# A nanobody against a MarR-family regulator

An aspartate stands out at this site, a charged side chain on a helix beside a phenylalanine and an alanine. It belongs to the target, a MarR-family DNA-binding transcriptional regulator from Betaproteobacteria. The binder is a nanobody, numbered sequentially rather than by an antibody scheme. All structures and outcomes here are computed, not measured, with each effect inferred by comparing predicted interfaces.

Target sequence: MNFLPTLKNLVLTYQSFEQYSAPHIKSMGLTMTQFDVIATLGNQPPMTCKDLGDKTLVTKGTLTGVLERLHDKGIIHRSVNQADARSQMIGLTKKGQQLFEKVFPEHLQHLEKAFGQLSKQDLNELTNALQKLRAVFINQ

Starting nanobody: QVQLQESGGGLVQAGGSLRLSCAASGSISNFFTMGWYRQAPGKQREFVAISTYVGTEYAGSVKGRFTISRDNAKNTVYLQMNSLEPEDTAVYYCNVIRWWWEYWGQGTQVTVSA

The predicted pose of the binder on its target:
């Protein structure tokens, strides 16, 4: 069973995506991880750090460090969770919401220039194939 | 976090019209991808229409007959269905995609009689 071409293309595909996406996000003053947090929080009421971690795709970095940098930039605020004083609620500031409204549609438009070259059928087939592949690793 | 409730389905004769509504429990905006899908008995759920910040897109079988629209002030997305055919009979589902999250409604039945 020869899976090595599949593995190669998985790695190359992500690297190509990152090389396409990250510079555009950087030109707007953000890292990919910061962008994910902002995109997740936009137009949302504050949420717990756990909920935010579950809703972002921050896989290896610490969410705490990303949140600290965003807080220092005045993009997010932290407040007491009245239901559990040991946890914090995280939300966008007014500045953060304005940033979201600017950068989120610009980056989606940037991604559309690439993904729009694929048909809806192509995207469905790719999504299904990636989900099938991911399931092989989760079931270990 | 976003809950979706469809309404406006029912029984209609071929050639008739229906307007589906999908009320969202949270704020929506033009940045959200909003769409309608349908599932006929014994078939897979299929794409009907989407509205994104760049425009709208329709399945070929409904193009020219169906129109998706939204009212962000009412947190509601609509599907105007004209010139209905028996093949349009299905449960219609509202769908919202915001970044990584996808939300589905419970569905509303549309039945088109000959």
């Amino acid at each position: 069973m020869n899976f090595l071409p599949t593995l190669k293309n998985l790695v190359l595909t992500y690297q190509s995506f990152e090389q396409y996406s990250a510079p555009h996000i950087k030109s707007m003053g953000l890292t990919m991880t910061q962008f994910d947090v902002i995109a997740t929080l936009g137009n949302q009421p504050p949420m717990t750090c756990k909920d935010l971690g579950d809703k972002t795709l921050v896989t290896k970095g610490t969410l705490t460090g990303v949140l600290e940098r965003l807080h220092d930039k005045g993009i997010i605020h932290r407040s007491v969770n009245q239901a559990d004083a040991r946890s914090q609620m995280i939300g966008l500031t007014k500045k953060g919401q304005q940033l979201f409204e600017k950068v989120f549609p610009e980056h989606l438009q940037h991604l559309e220039k690439a993904f729009g070259q694929l048909s809806k059928q192509d995207l469905n087939e790719l999504t299904n194939a990636l989900q099938k592949l991911r399931a092989v690793f989760i079931n270990q | 976090q976003v809950q979706l409730q469809e309404s406006g389905g029912g029984l209609v004769q071929a050639g008739g019209s229906l307007r589906l509504s999908c009320a969202a429990s949270g704020s929506i905006s033009n940045f959200f991808t909003m769409g309608w899908y349908r599932q006929a008995p014994g078939k897979q759920r299929e794409f009907v229409a989407i509205s994104t910040y760049v425009g709208t897109e329709y399945a070929g079988s409904v193009k020219g007959r169906f129109t998706i629209s939204r009212d962000n002030a009412k947190n509601t997305v609509y599907l105007q269905m004209n010139s209905l055919e028996p093949e349009d009979t299905a449960v219609y589902y509202c769908n919202v995609i915001r970044w990584w999250w996808e939300y589905w409604g419970q569905g509303t039945q549309v039945t088109v009689s000959a």

The aspartate is the target's Asp36, and it hydrogen-bonds to Trp99 and Trp100 of the binder's CDR3 loop. Trp99 also lies against target Phe35, Ala39, Phe104 and Leu108, while Trp100 reaches Thr56 and Leu57. The starting design serves as the current lead until a variant improves on it.

## CDR3 and the Asp36 helix

F32W+R98K leaves predicted affinity about the same, and the lead stands. Binder Arg98 hydrogen-bonds to the backbone of target Ala39, Thr40 and Gly42. Lysine, with fewer donors, keeps only the Thr40 bond and a contact with Gln44. In CDR1, Trp32 only grazes the target, as Phe32 does. A new salt bridge from binder Glu57 to target Lys120 may offset the loss.

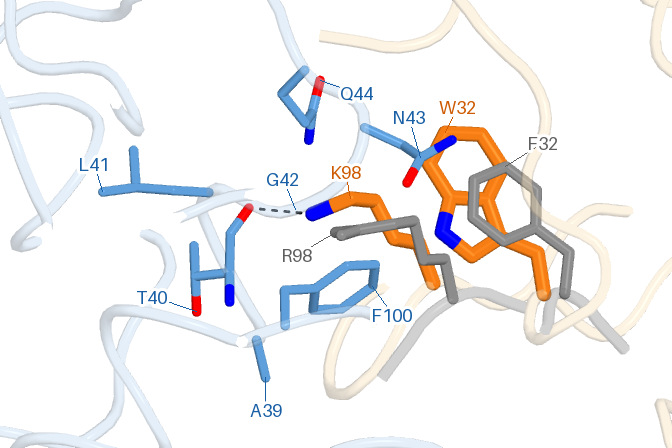
R98K+F32W near target Thr40, Asn43 and Gln44, with old side chains in gray, new ones in orange and target residues in blue. The close-ups each come from a single predicted structure, whose polar contacts are dashed; the text goes by what most predictions agree on, which may be fewer bonds.

With R98S+W101I, predicted affinity again hardly moves, so neither substitution is kept. The short Ser98 gives up the arginine's backbone bonds. Ile101 touches target Gln44 and Lys55 but lacks the tryptophan's hydrogen bond to the Lys55 backbone. The nanobody shifts and makes other contacts, including binder Phe32 with target Leu108, which may compensate.

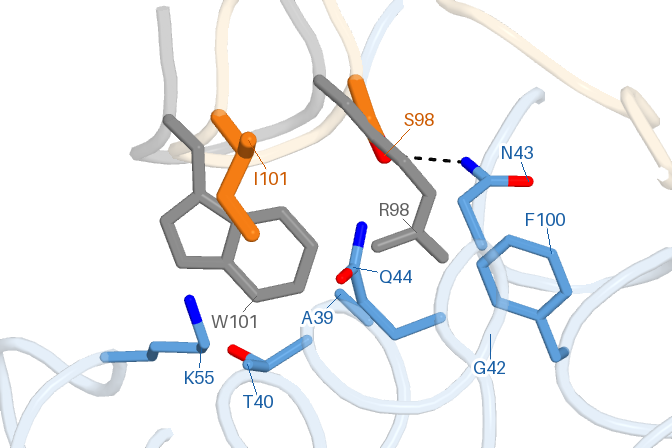
R98S+W101I beside target Gly42, Gln44 and Lys55.

F32R+W99Y is predicted to weaken binding greatly. The model cannot place this variant reliably, so any explanation rests on the old contacts. Tyrosine is aromatic, but may be unable to cover the target's hydrophobic patch and reach Asp36 as tryptophan does. The charge replacing the binder's marginal Phe32 could also contribute.

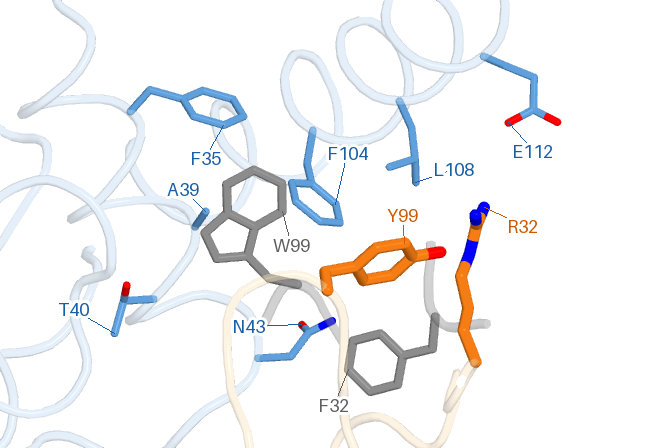
W99Y+F32R with target Phe35, Asn43, Phe104 and Leu108.

## CDR2 and CDR3 across the helical face

Predicted affinity increases with G55R+W101Q, which becomes the current lead. Binder Gly55 has no stable contact, whereas arginine extends from CDR2 to form a salt bridge with target Glu112. Gln101 preserves the hydrogen bond to the target's Lys55 backbone with a smaller side chain. The bonds from binder Ser29 to target Asn43 and from binder Arg98 to target Thr40 disappear. The new charge pair plausibly helps, though the substitutions are not separated.

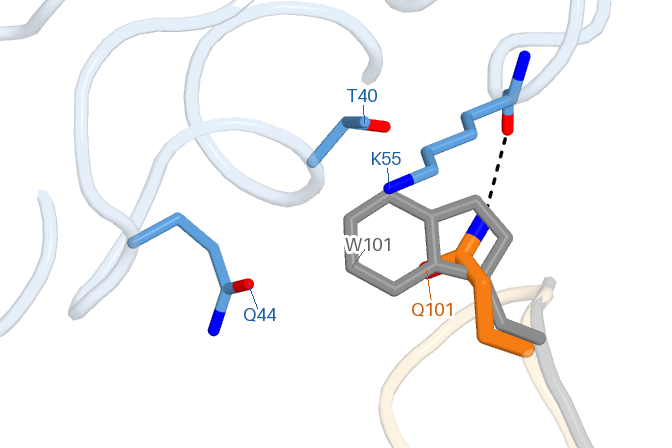
W101Q next to target Thr40, Gln44 and Lys55.

W99N+Q101E causes a steep fall in predicted affinity and leaves the binding geometry uncertain. Asparagine can donate a hydrogen bond but offers little of Trp99's nonpolar surface. Glutamate lacks the amide donor that Gln101 probably uses to bond with the target's Lys55 backbone. Either loss could matter.

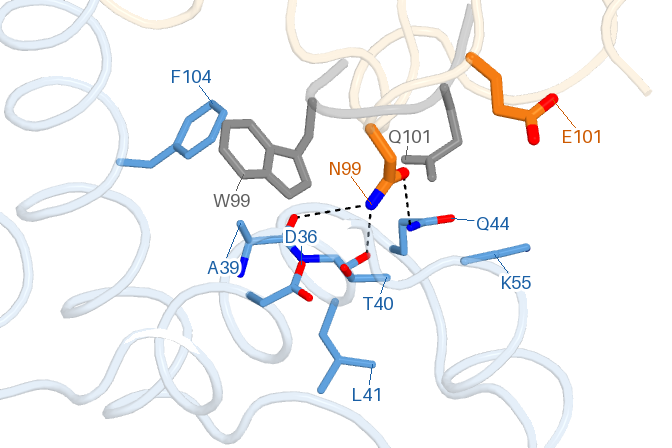
W99N+Q101E among target Asp36, Ala39, Lys55 and Phe104.

For T52F+W99S, predicted affinity decreases sharply, with no dependable model of the complex. Binder Thr52 only brushes target Glu112, and a phenyl ring offers that carboxylate no comparable polar partner. Serine at 99 would leave the hydrophobic patch largely uncovered, which seems the larger cost.

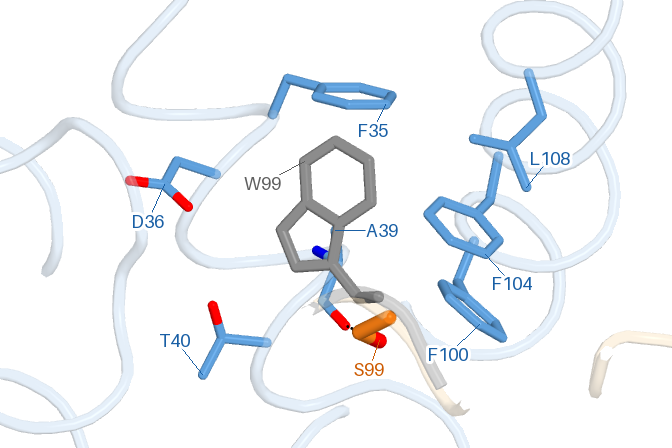
W99S facing target Phe35, Asp36, Phe104 and Leu108.

S29N+V54Y has little effect on predicted affinity and is not carried forward. Binder Asn29, like serine, merely skims target Asn43. Binder Val54 rests against target Gln109 and Glu112; tyrosine keeps the Gln109 contact and exchanges the other for a hydrogen bond to the Pro105 backbone. Binder Arg98 also regains its Thr40 bond, yet the extra bonds bring no clear advantage.

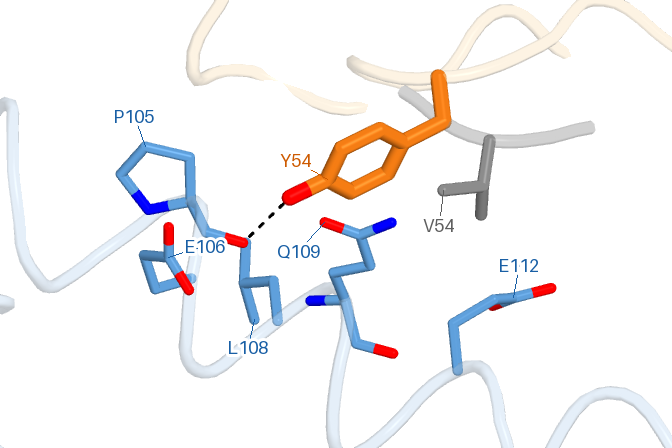
V54Y alongside target Pro105, Gln109 and Glu112.

W99Y+W100Y is predicted to weaken binding severely. No trustworthy arrangement emerges, although both binder positions remain aromatic and able to donate hydrogen bonds. A phenol carries its donor in a different place from an indole and has less surface, so it may fail to reach target Asp36 while fitting the surrounding side chains.

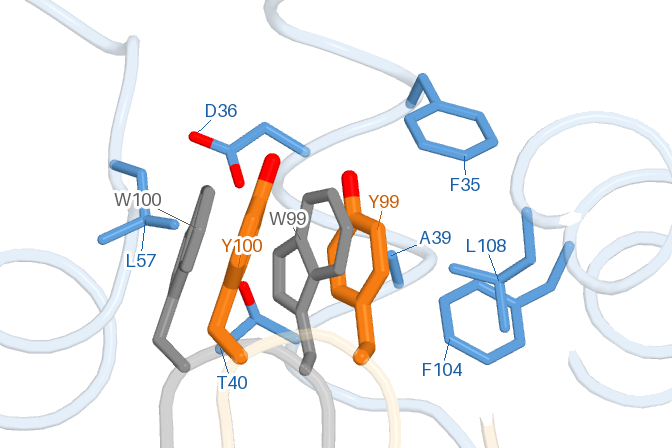
W99Y+W100Y around target Asp36, Leu57 and Phe104.

Under N30Y+W99M, predicted affinity falls a long way, and the nanobody's position is unresolved. Methionine is hydrophobic but has neither Trp99's flat ring nor a donor for target Asp36, suggesting that nonpolar character alone is insufficient. Binder Asn30 has only glancing contacts with target Asn43, Phe100 and Phe104, and the effect of enlarging it is unknown.

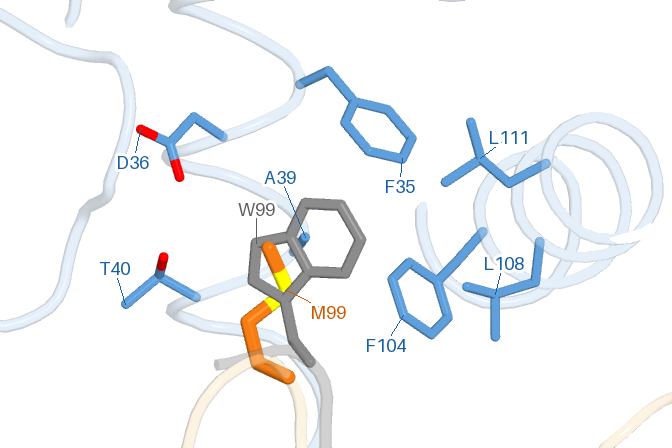
W99M with target Phe35, Asp36, Ala39 and Leu108.

R55H+W99R brings a large decrease in predicted affinity, again without a credible complex. Arg99 could in principle pair with target Asp36, but would put a charge against the hydrophobic patch. The shorter, mostly neutral His55 is also unlikely to keep the salt bridge to target Glu112. The lead remains G55R+W101Q.

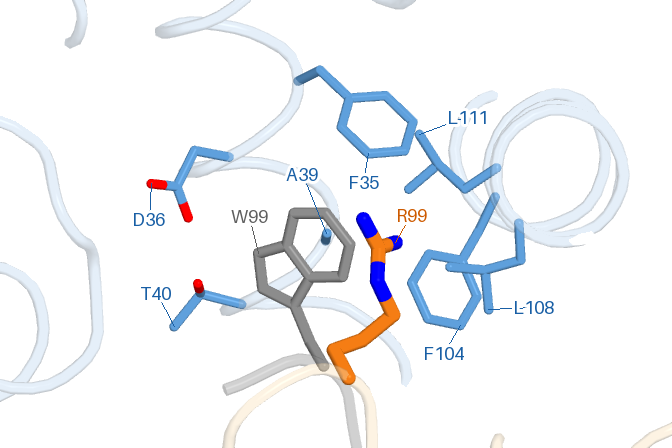
W99R near target Phe35, Asp36 and Phe104, with the variant laid onto the earlier design's pose.

## The Asn43 loop and the charged edge

S29T+R98H is predicted to strengthen binding, and both substitutions enter the lead. Where binder Ser29 hardly reaches target Asn43, Thr29 hydrogen-bonds to its backbone, both main chain to main chain and through the side chain. Binder Arg98 by now simply leans on target Gln44. The compact histidine instead bonds to the Ala39 and Gly42 backbone and meets target Phe100.

Nearby, binder Ser27, Asn30 and Phe32 gain contacts with target Pro45, Asn43 and Phe104 respectively, while binder Tyr53 leaves Leu108. The pair appears to seat CDR1 more closely against the target's loop.

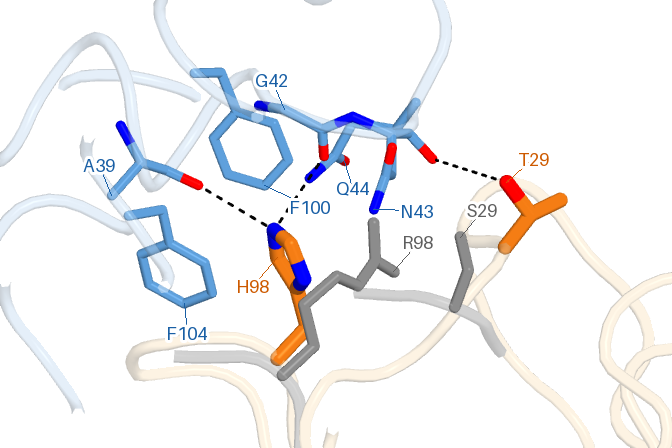
R98H+S29T beside target Ala39, Gly42, Asn43 and Phe100.

Predicted affinity decreases with V54N+R55G. Binder Asn54 loses valine's light touch on target Gln109. Gly55 removes the salt bridge to target Glu112, along with the arginine's close approach to the like-charged Lys120. The nanobody shifts, and although binder Phe31 gains contacts, residues 27 to 29 lose contacts with the target's loop. The cost may therefore extend well beyond CDR2.

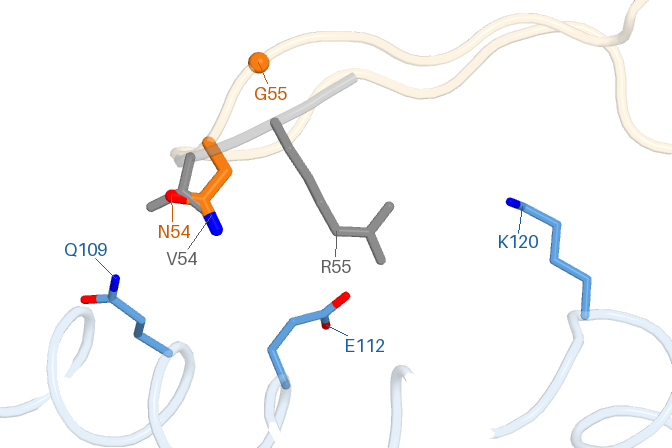
R55G+V54N opposite target Gln109, Glu112 and Lys120.

T29A+H98D lowers predicted affinity drastically, and the model finds no convincing fit. Alanine lacks Thr29's hydroxyl, though its main chain could still bond to target Asn43. Aspartate would bring a negative charge toward the target backbone carbonyls that His98 probably engages. Since serine is tolerated at 98 in an earlier lead, repulsion is a likelier explanation than small size.

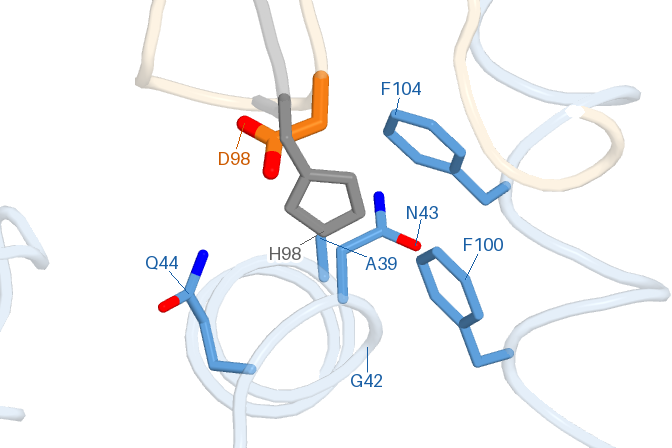
H98D near target Ala39, Gly42 and Phe100.

## The Phe104 surface and its border

Predicted affinity rises with F32Y+Y53W, making it the current lead. Binder Phe32 now lies against target Phe104 and Leu108, and tyrosine adds Pro105. At binder position 53, tryptophan gives up tyrosine's hydrogen bond to target Asn43 but extends its contact from Phe104 and Pro105 to Phe100. Broader rings seem to suit this nonpolar surface, although neither substitution can be credited alone.

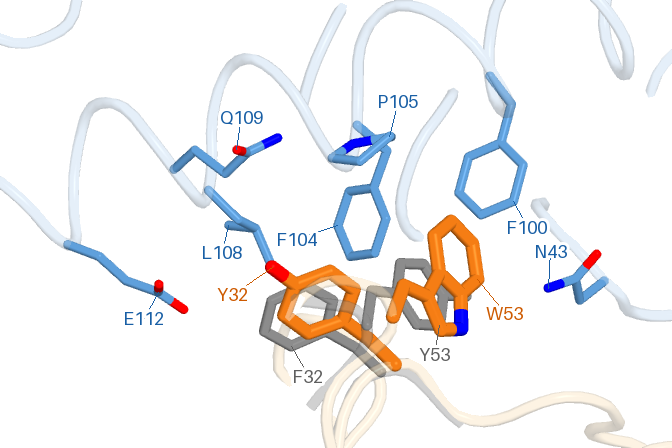
Y53W+F32Y over target Phe100, Phe104, Pro105 and Leu108.

With T29S+Y32K, predicted affinity drops steeply. Binder Ser29 loses the bonds to target Asn43, and Lys32 makes no lasting contact where tyrosine covers Phe104, Pro105 and Leu108. The nanobody moves, separating its Trp53 from target Phe100. Serine occupies position 29 in earlier leads, so the exchange of a ring for a charge is the stronger suspect.

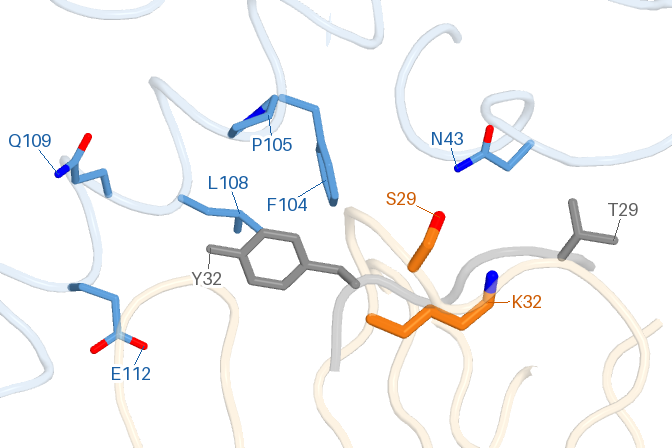
Y32K+T29S with target Asn43, Phe104, Pro105 and Leu108.

T29Y+R55L leaves predicted affinity essentially unchanged and is not adopted. Binder Tyr29 retains the main-chain bond to target Asn43 and replaces threonine's side-chain bond with packing against Asn43 and Gln44. Leu55 loses the salt bridge to target Glu112 and finds no steady partner. That bridge thus appears dispensable here, though the tyrosine may mask its loss.

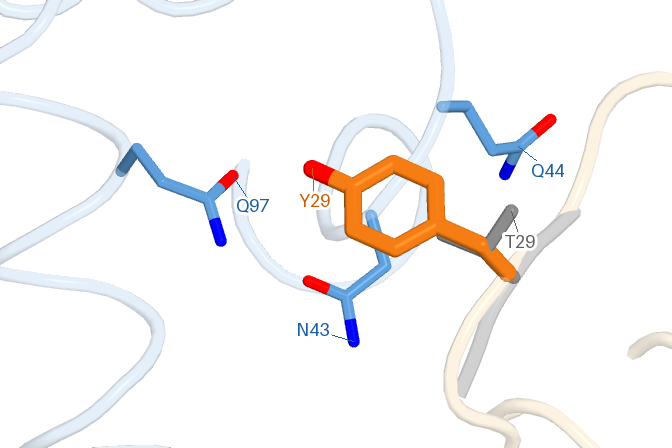
T29Y beside target Asn43 and Gln44.

## What the target asks of a binder

The best design is the F32Y+Y53W lead, carrying S29T+F32Y+Y53W+G55R+R98H+W101Q relative to the start. Its predicted affinity is far higher, and its interface is modelled with confidence.

Final nanobody: QVQLQESGGGLVQAGGSLRLSCAASGSITNFYTMGWYRQAPGKQREFVAISTWVRTEYAGSVKGRFTISRDNAKNTVYLQMNSLEPEDTAVYYCNVIHWWQEYWGQGTQVTVSA

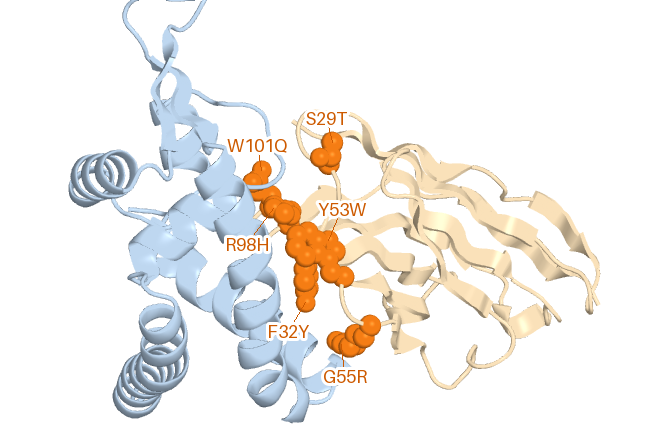
The whole final complex, with the target in pale blue, the binder in pale orange and side chains that differ from the start as orange spheres.

The predictions favor tryptophan at binder position 99, where one side chain both bonds to target Asp36 and covers Phe35, Ala39, Phe104 and Leu108. Every variant lacking it fares far worse, although each also carries a second substitution. Trp100 shares the aspartate and is worth retaining, but is never changed independently of Trp99.

Around this core, the predictions favor aromatic rings at binder positions 32 and 53, against the target surface from Phe100 to Leu108. The target's Asn43 loop offers backbone hydrogen bonds, met well by binder Thr29 and His98. The edges appear more permissive: binder Arg55 and Glu57 pair with target Glu112 and Lys120, but position 55 can accept leucine alongside Tyr29, and position 101 accommodates tryptophan, isoleucine or glutamine.

On this paired evidence, the changes to avoid are any replacement of binder Trp99, a positive charge at 32 and a negative charge at 98.